Q: A methionine sits midway along a strand of this target, a Fur family transcriptional regulator from the Asgard group, and a 64-residue minibinder lies against it.

The target sequence is: MEERLRESGLRITPQRLELLRVLEKHGKDHPSFSQVYEAVRTRLQSVSQSTVLKNMATFEDMGIVRSFSFRGETHYELNPKPHVNLIDATGKIVDIEGGEIKKVLNELIDTIKREAGIETKTLLVMVE

The starting binder is: NPFRGRFEIRIKNHDDGTITVRKLYDGRERFRARGPADDPRFLAYVWRQFPRMVRQVRREKEAQ

Folding the sequences together gives this model.
Amino acid sequence: MEERLRESGLRITPQRLELLRVLEKHGKDHPSFSQVYEAVRTRLQSVSQSTVLKNMATFEDMGIVRSFSFRGETHYELNPKPHVNLIDATGKIVDIEGGEIKKVLNELIDTIKREAGIETKTLLVMVE
Amino acid sequence: NPFRGRFEIRIKNHDDGTITVRKLYDGRERFRARGPADDPRFLAYVWRQFPRMVRQVRREKEAQ
């Protein structure tokens, strides 16, 4: 991920490096914004919420993360593979992947392209 | 805005054996239905509504 920052022409700042470290470590757990912010604050105690929010929006524009709304808060994920987000019995977000899931998701994306002429960057499918 | 231009399908399982299917575009709900999760007629109805919703989004964008 650090190489993607360099390729984008963005300055490498301590805040961005720490955010990338937090995302690499915790991104599989679909952290909320609050969880990302508190994790960054552990090493960068003076970082503001607005700085973290702006950098996360930048990372999403770059395709580093995907955000989605869940139970009133923004959550993040790094998984670029076709998947469905499933809420398991414990309330955790789990990614469901596989050839059959990929086929279904591709059919939905193709329907969007065919019927609307829209290239969508993301399709969110969430099951609770 | 992470919702701009994004289609979402959100499915909720209920304890009574029904599901609620929501379909959103730009973060706004465009379709909602609840029915038996194992009823092929309900599932076919829900599936048919996705291309129709996508076409309606196209028409709205073209009218602007």

How do they meet?

A: Every structure and binding effect here is a computational prediction, not a measurement. The binder's first strand pairs with target L124, M126 (that methionine) and E128, while its helix rests on the target helix from L108 to A116. Residues numbered above 64 always belong to the target.

Q: In the binder's helix, V54 touches target I112, E115 and A116, and K61 grazes I118. Is the V54L, K61R candidate a poorer binder than the start?

A: No, it is predicted to bind better and becomes the current lead. L54 adds T111, while R61 rests on I118 and hydrogen-bonds to the A116 backbone. Binder F7 and Y25 also reach I118. The longer side chains may fill the interface better, though neither can be credited alone.

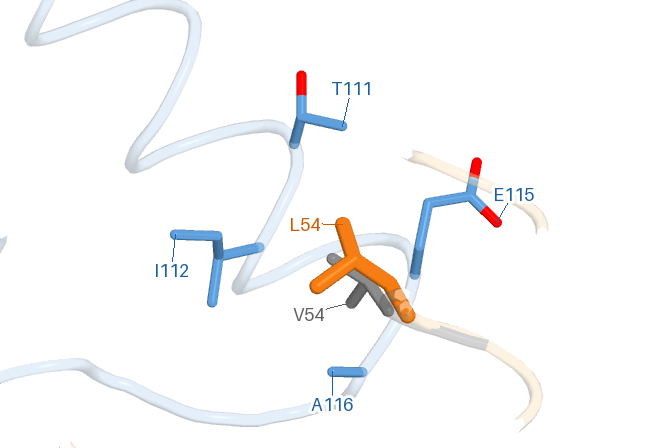
V54L beside target T111, I112, E115 and A116, with the old side chain gray, the new one orange and target residues blue. These views use one predicted model apiece and draw its polar contacts as dashes; the text follows the consensus of the predictions, so the two can differ.

Q: Strand residue R10 lies on target M126 and hydrogen-bonds to the S69 backbone; helix residue R55 forms a salt bridge with E115. Is the R10W, R55N version better than the current lead?

A: No, its predicted binding is far poorer, with no reliable pose. Losing both arginines' polar contacts is a plausible cause.

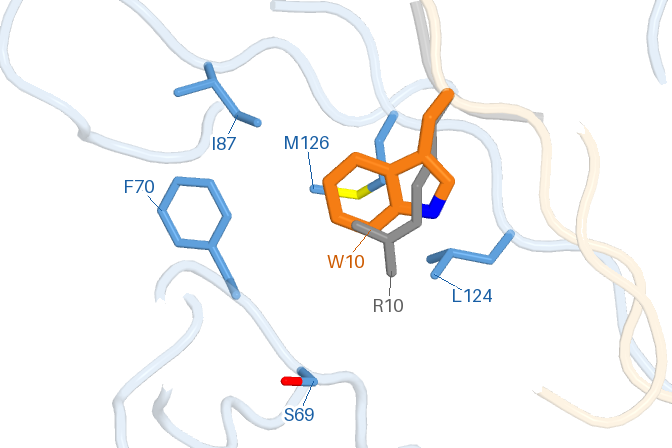
R10W with target S69, L124 and M126.

Q: Binder I11 touches target V127 and pairs with the backbone of M126 and E128. Does I11L with R10S help or hurt?

A: It hurts predicted binding badly, leaving the binder's placement uncertain. Serine probably cannot span arginine's contacts, and leucine may suit the strand less well.

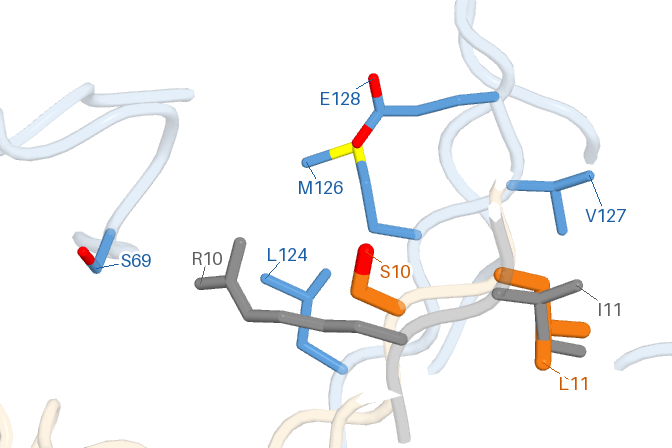
I11L and R10S with target S69, M126 and V127.

Q: Binder L54 nestles among target T111, I112, E115 and A116. Is L54Y, with I11M beside V127, a poorer binder?

A: Yes, poorer in the prediction. M11 keeps the backbone pairing but loses V127, and Y54 sits against A116, G117 and I118. The ring may be too bulky for leucine's place.

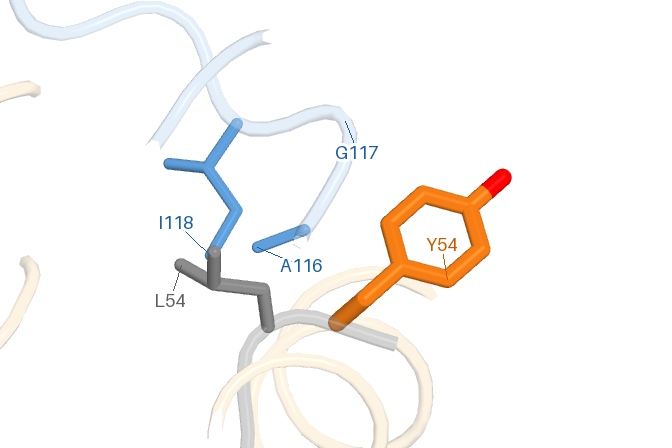
L54Y near target A116, G117 and I118, with the old binder laid onto the new pose.

Q: Loop residue G5 only brushes target T120, and R55 pairs with E115. Is the G5H, R55Y candidate better?

A: No, it is computed to bind far more poorly. H5 gains E119 and K121, but Y55 has no lasting contact, and binder L54 loses T111 and E115. The loop's gains apparently cannot offset a loosened helix.

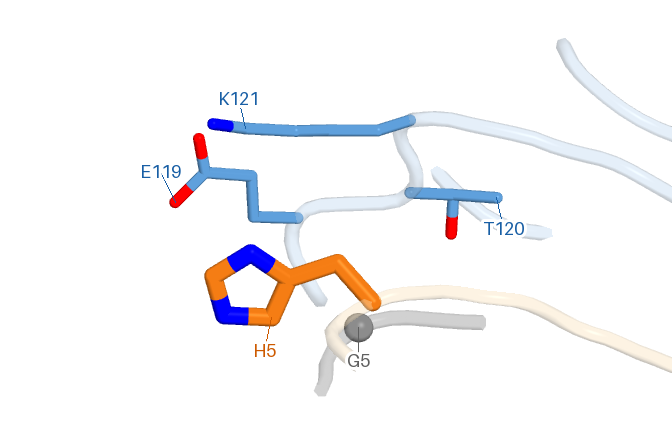
G5H with target E119, T120 and K121.

Q: Back where the binder's strand touches target S69, M126 and V127, does R10A with I11P help or hurt?

A: It hurts greatly in the prediction, and no dependable pose emerges. Alanine lacks arginine's reach and proline lacks the backbone NH used in strand pairing, so both could contribute.

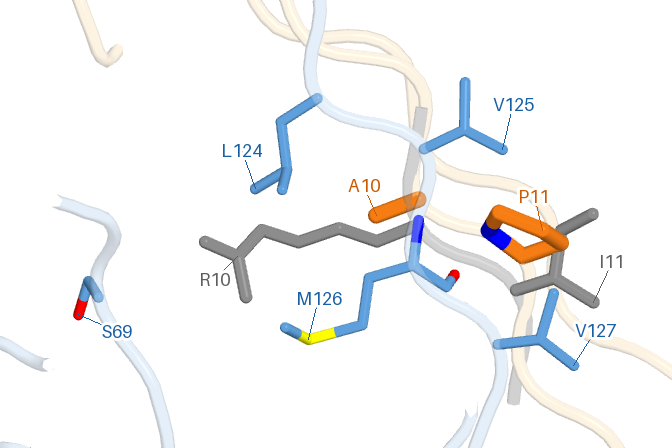
I11P and R10A laid onto the earlier design's pose, near target S69, M126 and V127.

Q: Helix residue F50 contacts target L108, T111 and I112; R30, on the third strand, has no steady partner. Is the R30F, F50I candidate poorer?

A: Yes, modelled binding is far poorer. I50 only skims L108 and I112, and F30 stays unengaged. Losing the ring at 50 probably thins the hydrophobic packing, though R30F could affect the fold.

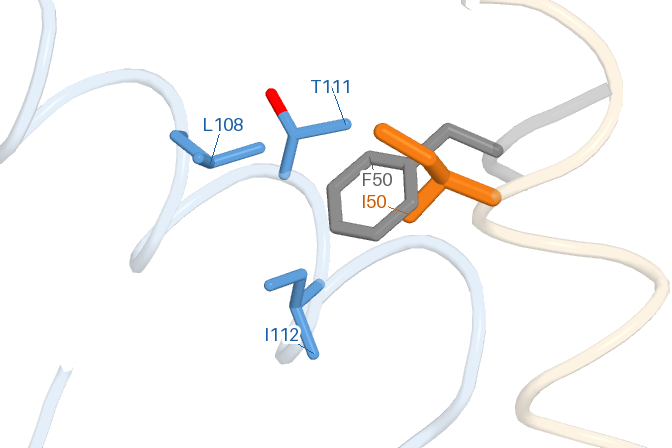
F50I with target L108, T111 and I112.

Q: G5 sits lightly against target T120, and helix residue P51 touches E115. Is the G5D, P51R version better?

A: Yes, it is predicted to bind better, and it becomes the current lead. D5 meets I118 and makes a backbone hydrogen bond to T120. R51 hardly reaches T111 or E115, while binder W47 gains T111 and F50 loses L108 and T111. A better anchored loop or a helix relieved of proline might explain the gain.

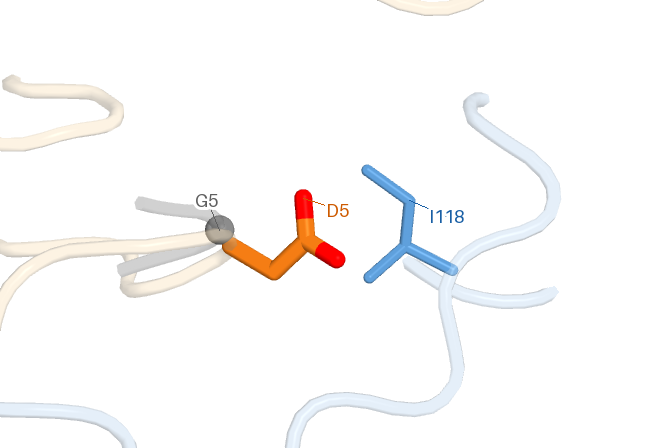
G5D with target I118.

Q: Loop residue R6 forms a salt bridge with target E60, hydrogen-bonds to the S67 backbone and lies against the like-charged R66. Helix residue R58 touches A116. Does R6T with R58L help or hurt?

A: It hurts predicted binding severely. T6 contacts only T122, L58 keeps A116, and binder R55 loses its salt bridge. Threonine seems too short to replace arginine's polar links.

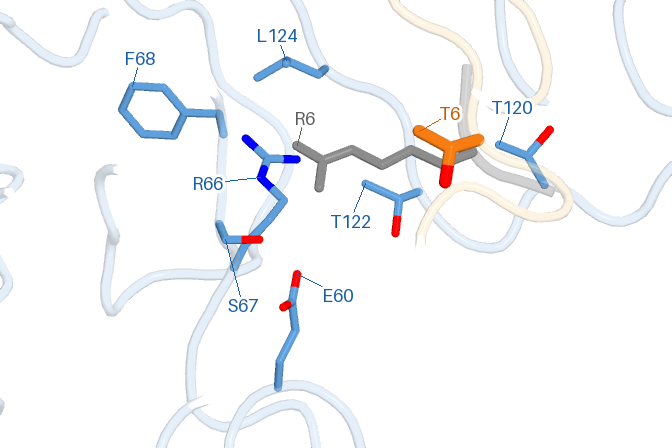
R6T with target E60, R66, S67 and T122.

Q: Strand residue K12 rests on target E128, and R58 on A116. Is the K12E, R58V candidate poorer?

A: Yes, far poorer by prediction. V58 retains A116, but E12 nearly leaves E128, and R55's salt bridge disappears. Repulsion between the two glutamates is a likely contributor.

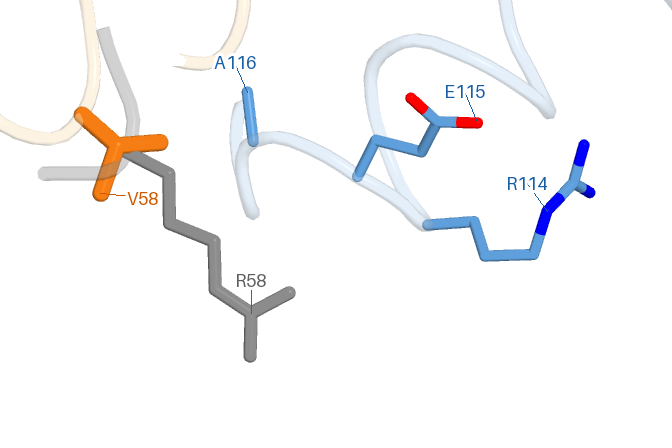
R58V with target R114, E115 and A116.

Q: Loop residue F3 now has no stable contact, while R6 reaches target E60, R66 and S67. Is the F3Y, R6A version better?

A: No, it is expected to bind far more poorly. Y3 remains unengaged and A6 touches only T122, again suggesting that arginine's charge and reach matter.

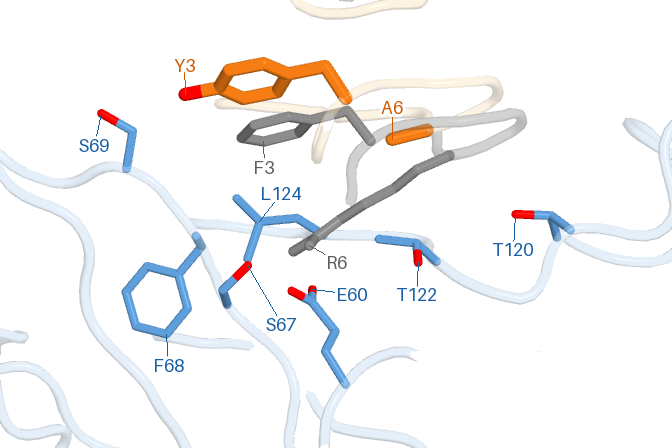
R6A and F3Y with target E60, S67, S69 and T122.

Q: Strand residue F7 lies against target I112 and I118 and pairs with L124; R61 also touches I118. Does F7N with R61Y help or hurt?

A: It hurts modelled binding greatly. N7 keeps I112 and adds hydrogen bonds to T120 and T122, but both mutated positions lose I118. New polar bonds apparently cannot replace that hydrophobic cover.

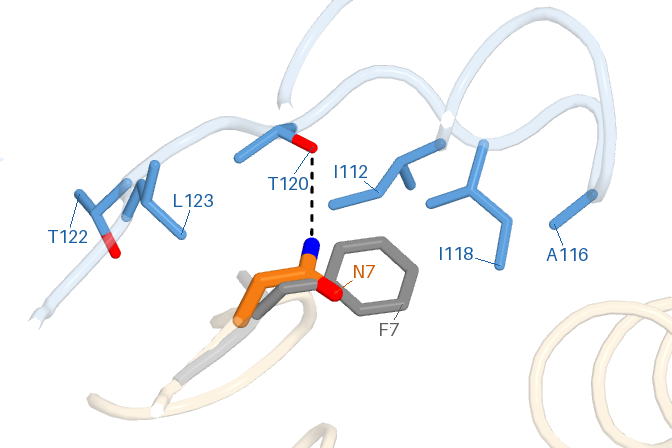
F7N with target I112, I118, T120 and T122.

Q: Is F7Y with K12E, changing the residues on target I112, I118 and E128, a poorer binder?

A: Yes, predicted binding is far poorer. Y7 trades I118 for L123, and E12 scarcely meets E128. The hydroxyl may be unwelcome among nonpolar side chains, but charge repulsion could also account for the drop.

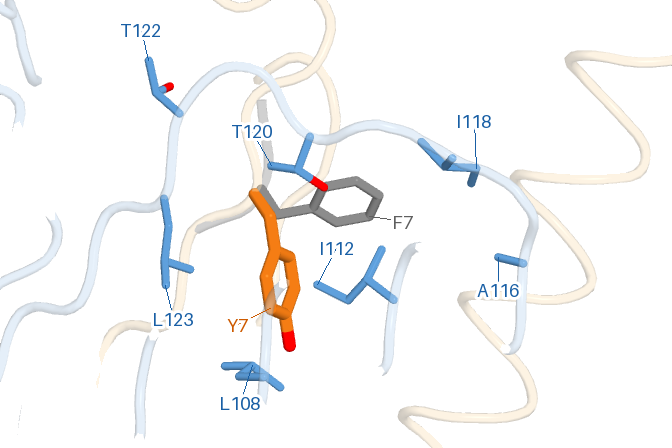
F7Y with target I112, I118 and L123.

Q: Strand residue I9 touches target L108 and pairs with L124 and M126; helix residue W47 touches T111. Is the I9V, W47L candidate better?

A: No, it is computed to be poorer. V9 keeps the pairing but exchanges L108 for V125, and L47 has no lasting contact. Both smaller side chains seem to fall short of the target helix.

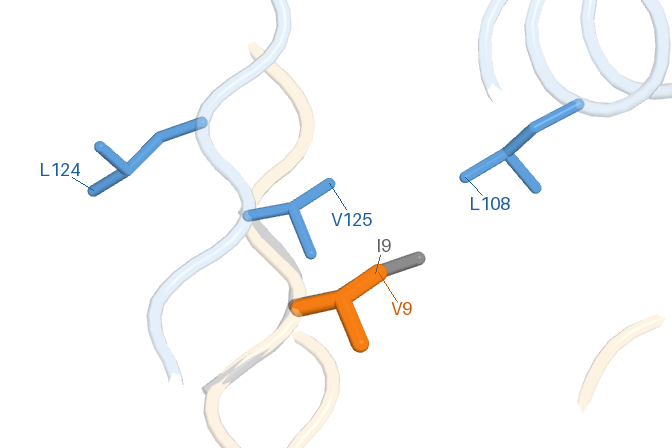
I9V with target L108, L124 and V125.

Q: With F7 on target I112 and I118, and K12 on E128, does F7R plus K12Q help or hurt?

A: It hurts sharply in the prediction, with no trustworthy placement. Putting a charge into a hydrophobic patch is probably costly, and glutamine removes the positive charge beside E128.

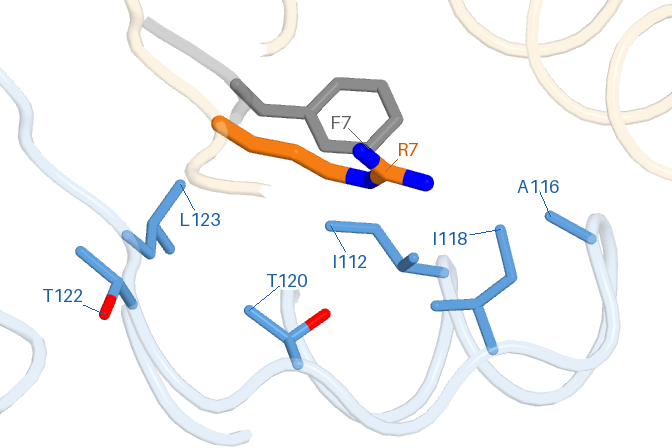
F7R with target I112, A116 and I118.

Q: I11 covers target V127, and R61 covers I118. Is the I11H, R61F candidate poorer?

A: Yes, its expected binding is far poorer. Both positions keep their contacts, so these explain little. Binder F7 does lose I118, and histidine may be too polar beside V127.

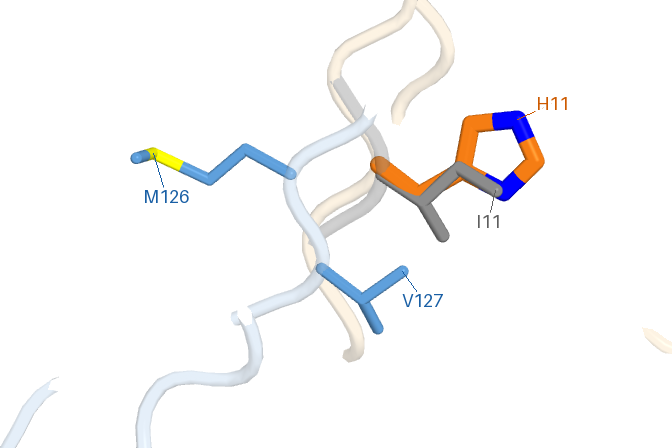
I11H with target M126 and V127.

Q: R10 and I11 still meet target S69, M126 and V127. Is the R10E, I11V version better?

A: No, it is predicted to be far poorer, without a settled pose. Every candidate replacing R10 shares that uncertainty, which points to the arginine, although it never changes alone.

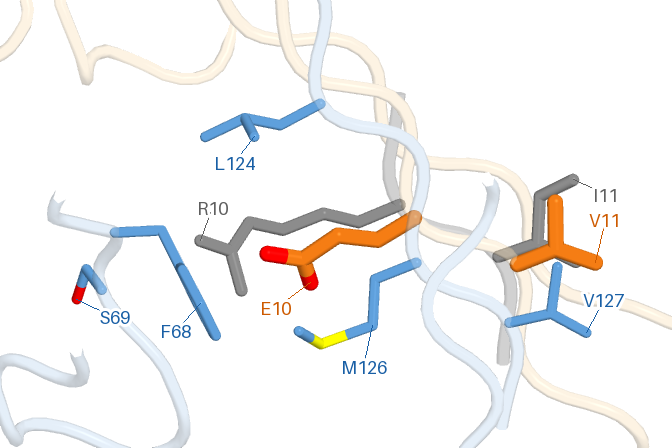
I11V and R10E with target S69, M126 and V127.

Q: D5 contacts target I118 and T120, while R51 just brushes T111 and E115. Does D5S with R51H help or hurt?

A: Neither: predicted binding is about the same, so the current lead stays. S5 touches T122 and hydrogen-bonds to the L124 backbone, and H51 meets E115. Binder N1 gains hydrogen bonds to target D61, while R6 loses R66 and S67. These gains and losses may cancel.

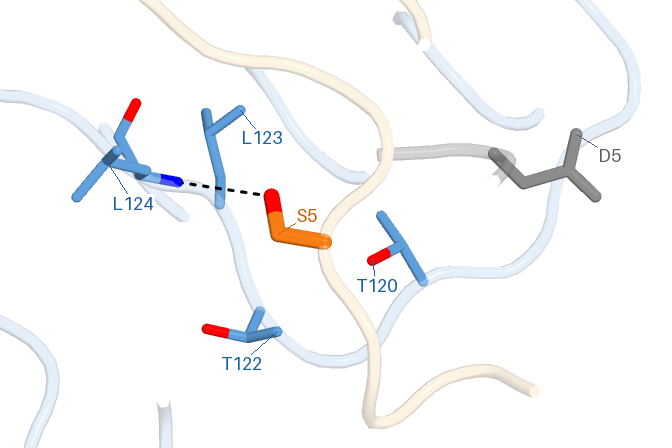
D5S near target T120, T122 and L124, with the old binder laid onto the new pose.

Q: Which design is best overall?

A: The one carrying G5D, P51R, V54L and K61R. It is predicted to bind far better than the start, with a confidently modelled interface.

Its sequence is: NPFRDRFEIRIKNHDDGTITVRKLYDGRERFRARGPADDPRFLAYVWRQFRRMLRQVRREREAQ

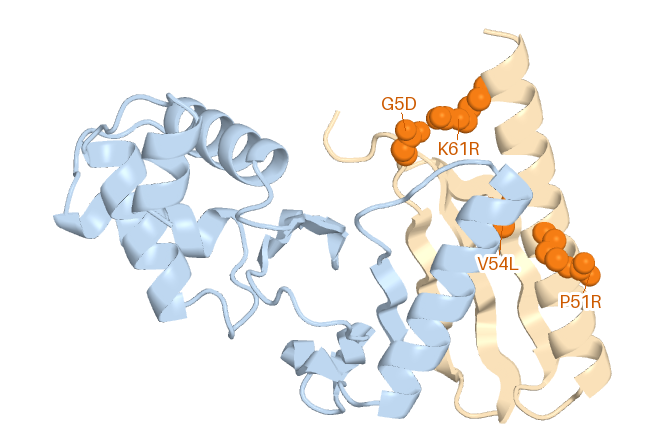
The whole final complex, with the target pale blue, the binder pale orange and side chains that differ from the start as orange spheres.

Q: What does this target want from a binder?

A: The predictions favor a strand paired with target L124, M126 and E128, carrying hydrophobic side chains: F7 against I112 and I118, I9 against L108, and I11 against V127. They also favor long, positive side chains nearby: R6 toward target E60 and S67, R10 toward S69 and M126, and K12 beside E128.

On the binder's helix, they favor aromatic W47 and F50, leucine at 54, R55 paired with target E115, and arginines at 58 and 61 over A116 and I118. Binder positions 5 and 51 allow some variety.

Since the mutations come in pairs, each preference is an inference. The predictions argue against polar groups at 7 or 11, proline in the pairing strand, acids at 10 or 12, a bulky ring at 54, and smaller side chains at 6, 9, 10, 47 or 50.